The target is a SnoaL-like domain-containing protein, or possibly one domain of it. Its site combines nonpolar side chains from helices, strands and loops with several charged ones. The binder is an 80-residue minibinder.

Target sequence: MAPVYRAVAPPGDSSQGIVGARRPPQSRGMNLNDLTDRYVAVWSEPDADRRRAAIRELWADDAVHVLQAPLELREAAAGLGFDQLVLEARGHAELESRVTRAYQEFVAPGTFVFQAAGAAERLREVVKFRWVMVPRDGGDPVGAGLEFLVLGPDGRIVSDYQFIEG

Starting binder: MSKPYRLVEAVLRILLEKIENGEDVKDDIGQYKIFLGSLEEQYPELADDFAEFSRIANEDDEEIQKDEFEEMLEKYEERR

Predicted structure:
Amino acid sequence: MAPVYRAVAPPGDSSQGIVGARRPPQSRGMNLNDLTDRYVAVWSEPDADRRRAAIRELWADDAVHVLQAPLELREAAAGLGFDQLVLEARGHAELESRVTRAYQEFVAPGTFVFQAAGAAERLREVVKFRWVMVPRDGGDPVGAGLEFLVLGPDGRIVSDYQFIEG
Amino acid sequence: MSKPYRLVEAVLRILLEKIENGEDVKDDIGQYKIFLGSLEEQYPELADDFAEFSRIANEDDEEIQKDEFEEMLEKYEERR
């Protein structure tokens, strides 16, 4: 029997109706919008101490962040015989460096901000959501990505796969 | 020339082609800088190349920036 899929009720609430019927997942451990909003906010956080603290709160101690290179660069690397050009950041120190580089390059100049886009989805321990990079002074998104977050037992991110969509 | 330097050369060619085609490359320059920084972590011999790319990426004058990327690319063509 396929489970009933429905918009999330308030925290701790189950779907209205028949006792013991299929209900939306109990919301005890996760509000997906809260997770994805906090995730995206880290990449736009101007205070370095708050960025560092948020990284330690969101990612597990030995978490890995895997960044996909732009398509044209992946193609160039493949043409030169690089078997697997994977841009990993492992552990909080390397994550801080990666987030700081992205913040300094895209956000600190006052040009762009990152935002969650559309609905997040969860399948067991994996959370999938899209994000966009938008101009601060208005206009259409100029960049986008797809994020897969694998959550550990304590709810922190243990693996983070970042796909760049253009 | 070794593979890492050939990849830097390729990155420059791709970027300059986008500029010649009239594309807005602000986002591309940022992404390419992050890519080259990560590449330099794996291939420390690229330290000077990454520093040069980064300096040119910070140039506000687009015509000067294009000219300097072209000059950087020429160094790789001379090594061939």
């Amino acid at each position: 029997m396929a489970p009933v899929y429905r918009a999330v009720a308030p925290p701790g609430d189950s779907s209205q109706g028949i006792v013991g019927a299929r209900r939306p997942p109990q919301s005890r451990g996760m509000n997906l919008n809260d997770l994805t909003d906090r995730y995206v906010a880290v990449w736009s956080e101007p205070d370095a101490d708050r960025r560092r603290a948020a990284i330690r709160e969101l990612w597990a101690d030995d978490a890995v962040h895997v960044l996909q290179a732009p398509l044209e660069l992946r193609e160039a690397a493949a043409g030169l015989g690089f078997d697997q050009l994977v841009l990993e950041a492992r552990g909080h120190a390397e994550l801080e460096s990666r987030v700081t580089r992205a913040y300094q390059e895209f956000v600190a100049p006052g040009t762009f901000v990152f935002q969650a886009a559309g609905a997040a989805e969860r399948l067991r321990e994996v959370v999938k959501f899209r994000w966009v990079m938008v101009p601060r002074d208005g206009g259409d998104p100029v960049g986008a990505g797809l994020e897969f977050l694998v959550l550990g037992p304590d709810g922190r991110i243990v693996s983070d796969y970042q796909f760049i969509e253009g | 020339m070794s593979k890492p330097y050939r990849l830097v050369e390729a990155v420059l060619r791709i970027l300059l082609e986008k500029i010649e085609n009239g594309e807005d490359v602000k986002d591309d320059i940022g992404q390419y800088k992050i890519f080259l920084g990560s590449l330099e972590e794996q291939y420390p011999e690229l330290a000077d190349d990454f520093a040069e790319f980064s300096r040119i990426a910070n140039e506000d004058d687009e015509e000067i920036q294009k000219d300097e990327f072209e000059e950087m690319l020429e160094k790789y063509e001379e090594r061939r």

All structures and binding outcomes here are computed predictions, not measurements. In what follows, residues numbered below 60 belong to the binder and the rest to the target.

## Variant 1

Under K3→R, V11→Y and Y32→L, predicted affinity falls sharply. R3 keeps the lysine's contacts with target G81 and F82, and Y11 still meets L73. L32 also touches L73 but gives up the tyrosine's packing on P70 and hydrogen bond to E72, a plausible cost.

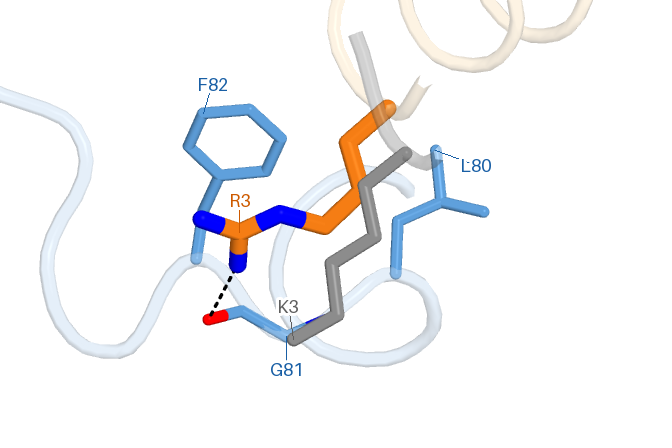
K3→R beside target L80, G81 and F82, with the old side chain gray, the new one orange and target residues blue. These views use one predicted model apiece and draw its polar contacts as dashes; the discussion ignores those that don't recur across predictions.

## Variant 2

Judged against the running best, the P4→A, S38→A and N58→L variant has a looser predicted hold. S38 rests on target L87, which alanine only grazes, and binder Y32 loses E72. Positions 4 and 58 have little or no contact either way.

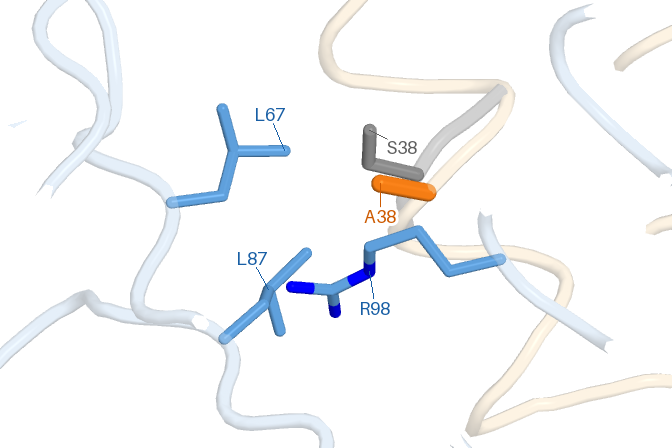
S38→A near target L67, L87 and R98, with the old binder overlaid on the new pose.

## Variant 3

According to the structural model, Y32→L with F35→L greatly decreases binding. L32 has no lasting target contact. L35 keeps L87 and reaches L67 and P70, but leaves A69, L73 and L85. Two smaller side chains probably cover this nonpolar patch less well than the rings do.

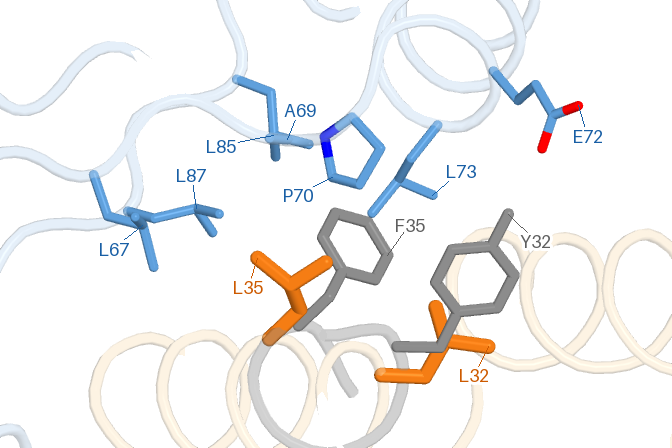
F35→L and Y32→L among target A69, P70, E72, L73 and L87.

## Variant 4

Under R6→Y, L7→K and S38→D, computed affinity drops steeply. The model cannot place this binder reliably, so its contacts are unknown. Previously R6 lies on target L80, L7 among A76, A77, L80 and F82, and S38 on L87. Introducing charges against such nonpolar surfaces is a likely penalty.

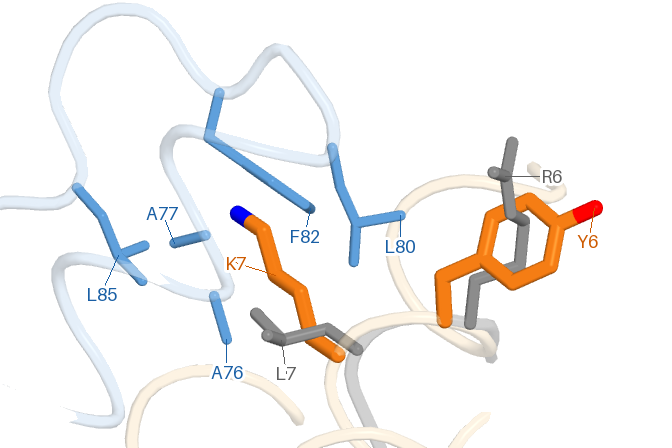
L7→K and R6→Y overlaid on the earlier pose, near target A77, L80 and F82.

## Variant 5

With I14→Q and E41→Q, the modelled hold is looser than that of the running best. Q14 stays against target E72 and adds a hydrogen bond to its backbone, but binder Y32 loses that residue. Neutral Q41 cannot keep the salt bridge to target R101, which may also contribute.

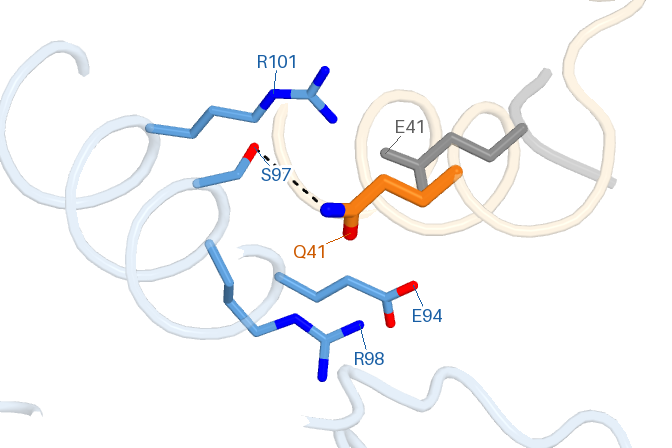
E41→Q near target E94, S97, R98 and R101.

## Variant 6

In the structural model, F35→H with G37→H increases binding. H35 retains target A69, L73 and L87 and trades L85 for L67. H37 lies against R101, which glycine scarcely reaches. Keeping a ring at 35 while adding a side chain at 37 may explain the gain, which comes even though Y32 loses E72. Both mutations enter the running best.

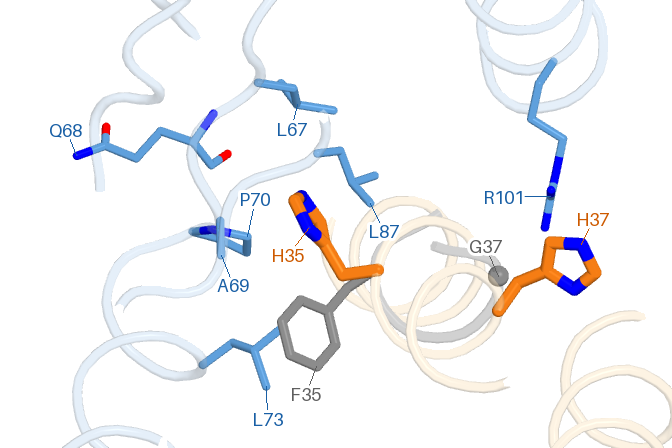
F35→H and G37→H with target L67, A69, L73, L87 and R101.

## Variant 7

Under K3→Y and Y32→K, predicted affinity goes far down. The binder shifts position. Y3 keeps target F82 but loses L80 and the hydrogen bond to the G81 backbone. K32 forms a salt bridge with E72, apparently too little compensation for this and the lost packing on P70 and L73.

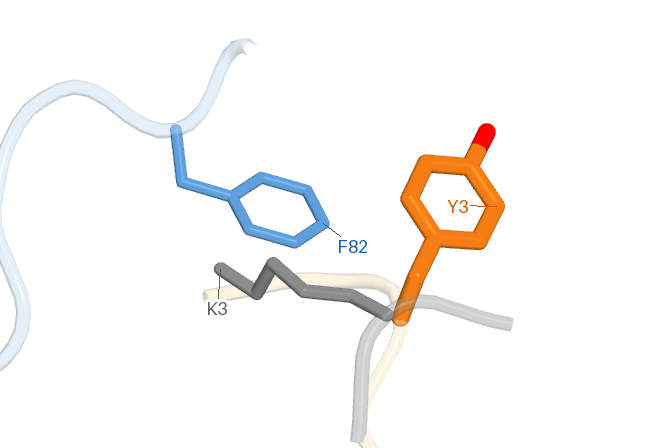
K3→Y beside target F82, with the old binder overlaid on the new pose.

## Variant 8

Against the running best, the K3→R and R6→D variant is expected to hold more loosely. R3 only brushes target F82, without the lysine's contacts to L80 and G81. D6 still meets L80, though its short, charged side chain may suit leucine less than arginine's long stem does.

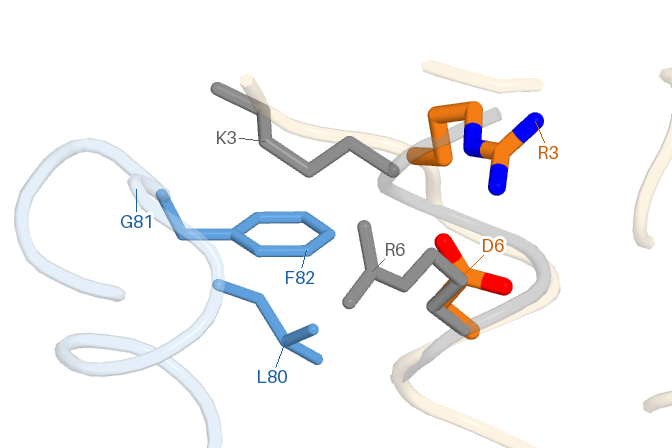
K3→R and R6→D near target L80, G81 and F82.

## Variant 9

According to the model, L7→R, K18→R and L39→I together decrease binding severely. No dependable pose emerges. Beforehand K18 pairs with target E72 and L39 skims L85, and both substitutions are conservative. Suspicion therefore falls on position 7, where a charge again replaces a leucine nestled against L80 and F82.

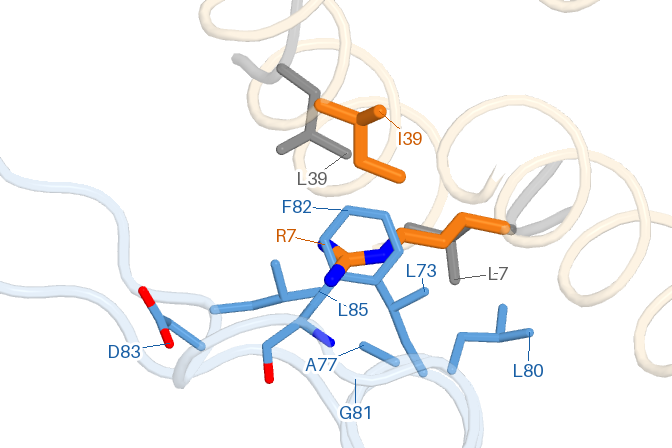
L7→R and L39→I overlaid on the earlier pose, near target L73, L80, F82 and L85.

## Variant 10

Under I14→V and K26→Y, computed affinity falls a long way. V14 still touches target E72, and Y26 settles on F112 where lysine only grazes F106. Binder L7 loses L73, and Y32 exchanges P70 for a hydrogen bond to E72. These changes do not readily explain so large a decline.

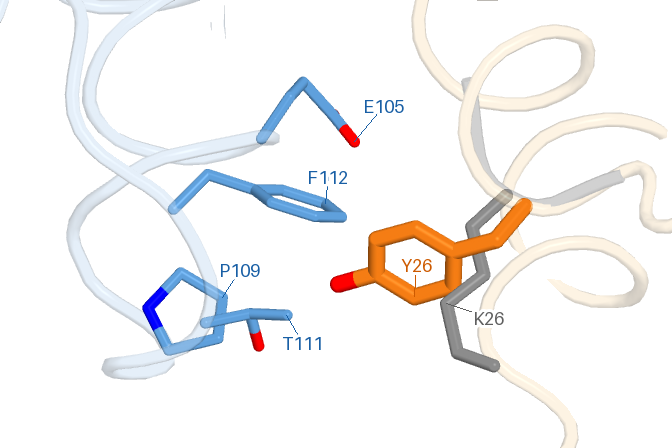
K26→Y near target E105, P109, T111 and F112.

## Variant 11

Judged against the running best, the D27→Y, Q31→S and K33→R variant has a firmer predicted hold. Whereas D27 meets only target M133, Y27 spreads across F106, F112, M133, V142 and G143. S31 largely withdraws from P70, and R33 preserves the salt bridge to E105. An aromatic ring on a nonpolar patch is the likeliest source of the gain, although it is not tested alone. All three mutations are carried forward.

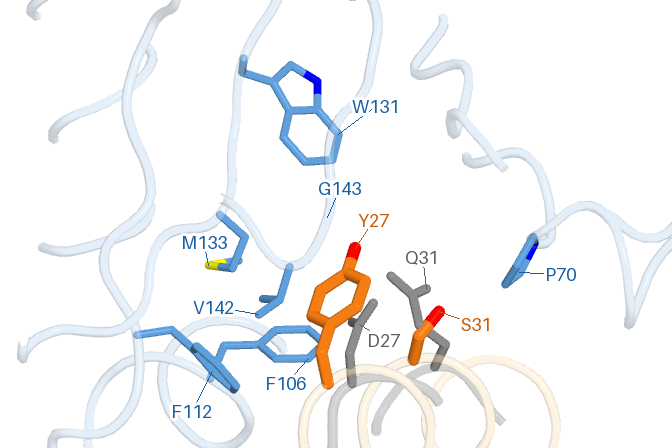
D27→Y and Q31→S with target P70, F106, F112, M133 and V142.

## Variant 12

In the model, R33→M with I34→L leaves binding essentially unaffected. Methionine forfeits the salt bridge to target E105, while L34 keeps F106 and exchanges E105 for R101. The effects may cancel, or both may be small. The running best is unchanged.

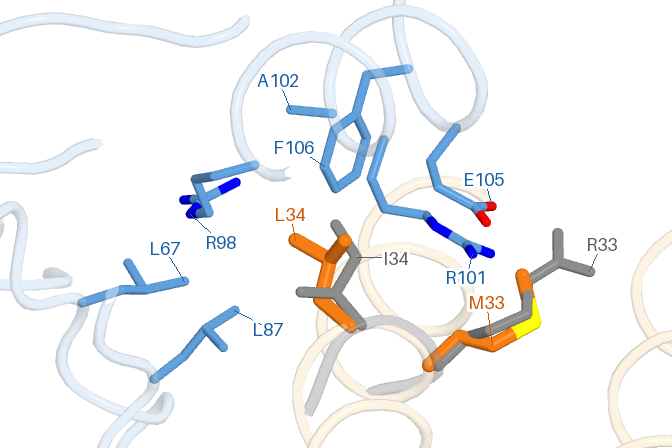
I34→L and R33→M near target R101, E105 and F106.

## Variant 13

Under K3→L and K26→Y, predicted affinity drops sharply. Leucine keeps target L80 and F82 but cannot donate a side-chain hydrogen bond to G81. Y26 adds T111 to the lysine's contact with F112, while Y27 loses F112. The tyrosines may compete here, although that cannot explain variant 10, which lacks Y27.

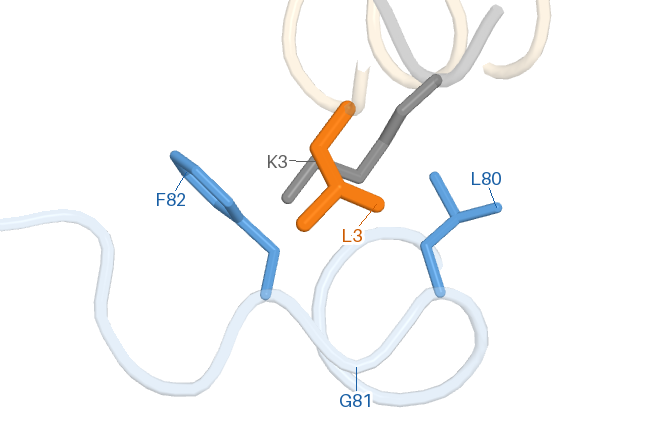
K3→L beside target L80, G81 and F82.

## Variant 14

With S2→T and I34→L, the modelled hold is firmer than that of the running best. Neither residue at position 2 engages the target steadily. L34 again lies on R101 and F106, this time with the R33 salt bridge intact. That suggests offsetting effects in variant 12, though an indirect contribution from T2 remains possible. Both mutations are kept.

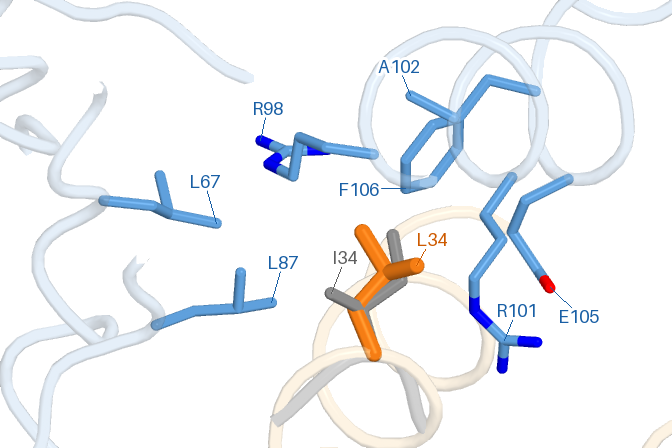
I34→L near target R101, A102, E105 and F106.

## Variant 15

According to the structural model, R6→K with V11→L decreases binding. Position 6 still rests on target L80 and position 11 on L73, so the contacts offer no clear explanation.

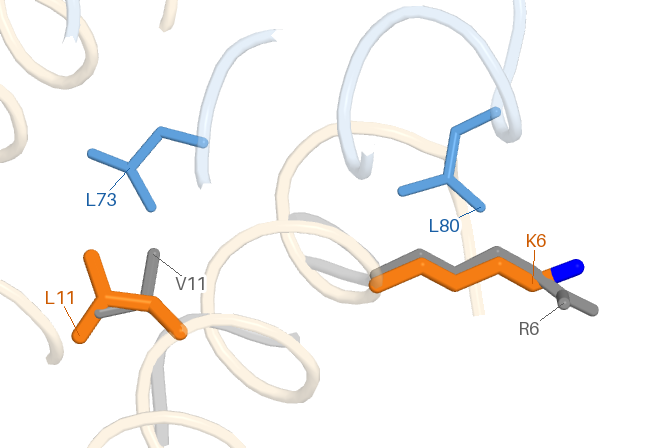
R6→K and V11→L beside target L73 and L80.

## Variant 16

Under V11→L and Y43→F, computed affinity goes down. L11 keeps target L73 and F43 keeps F82, while binder L39 loses F82. Every variant enlarging V11 fares worse, which hints at limited room, though each carries other mutations.

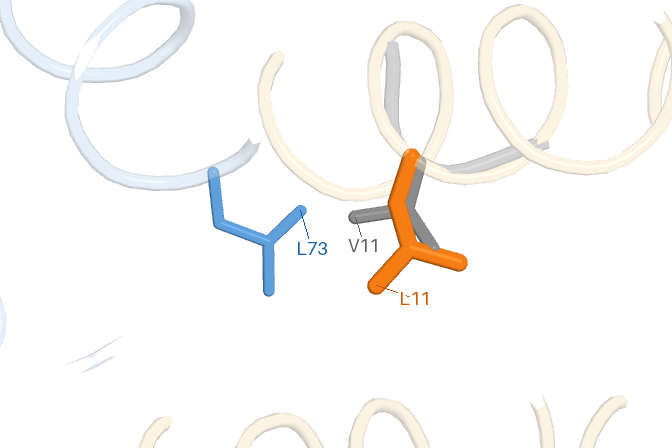
V11→L against target L73.

## The resulting design

Variant 14 is the best overall, with a confidently modelled interface and predicted binding far above that of the start. It carries S2→T, D27→Y, Q31→S, K33→R, I34→L, F35→H and G37→H.

Final binder: MTKPYRLVEAVLRILLEKIENGEDVKYDIGSYRLHLHSLEEQYPELADDFAEFSRIANEDDEEIQKDEFEEMLEKYEERR

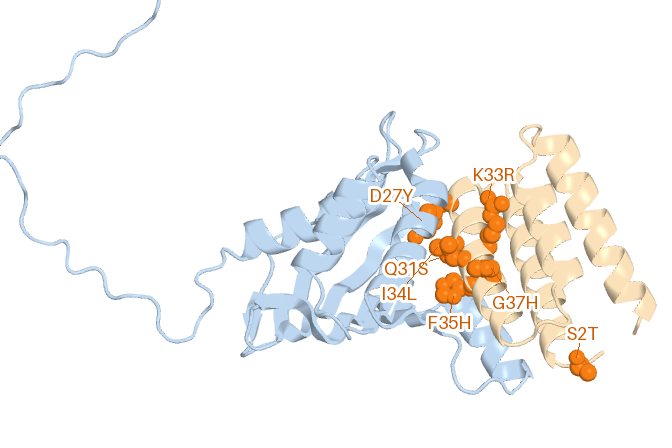
The final complex, with the target pale blue, the binder pale orange and side chains that differ from the start as orange spheres.

## What the target asks of a binder

The predictions favor broad coverage of nonpolar surface by two binder helices. On the first, they favor leucine at 7 against target A76, A77, L80, F82 and L85, and a compact valine at 11 against L73. Lysine at 3 bonds to the G81 backbone, with R6 and I14 resting on L80 and E72.

On the second helix they favor rings: tyrosine at 27 on the F106, F112 and M133 patch, tyrosine at 32 over P70, E72 and L73, and histidine at 35 by L67, A69 and L73. L34 and H37 meet target R101, S38 meets L87, and a positive side chain at 33 pairs with E105.

Designs are predicted to fare worse with a charge at 7, tyrosine at 26, a larger residue at 11, or replacement of K3 or Y32. Because mutations always come in groups, these preferences remain inferences about each position.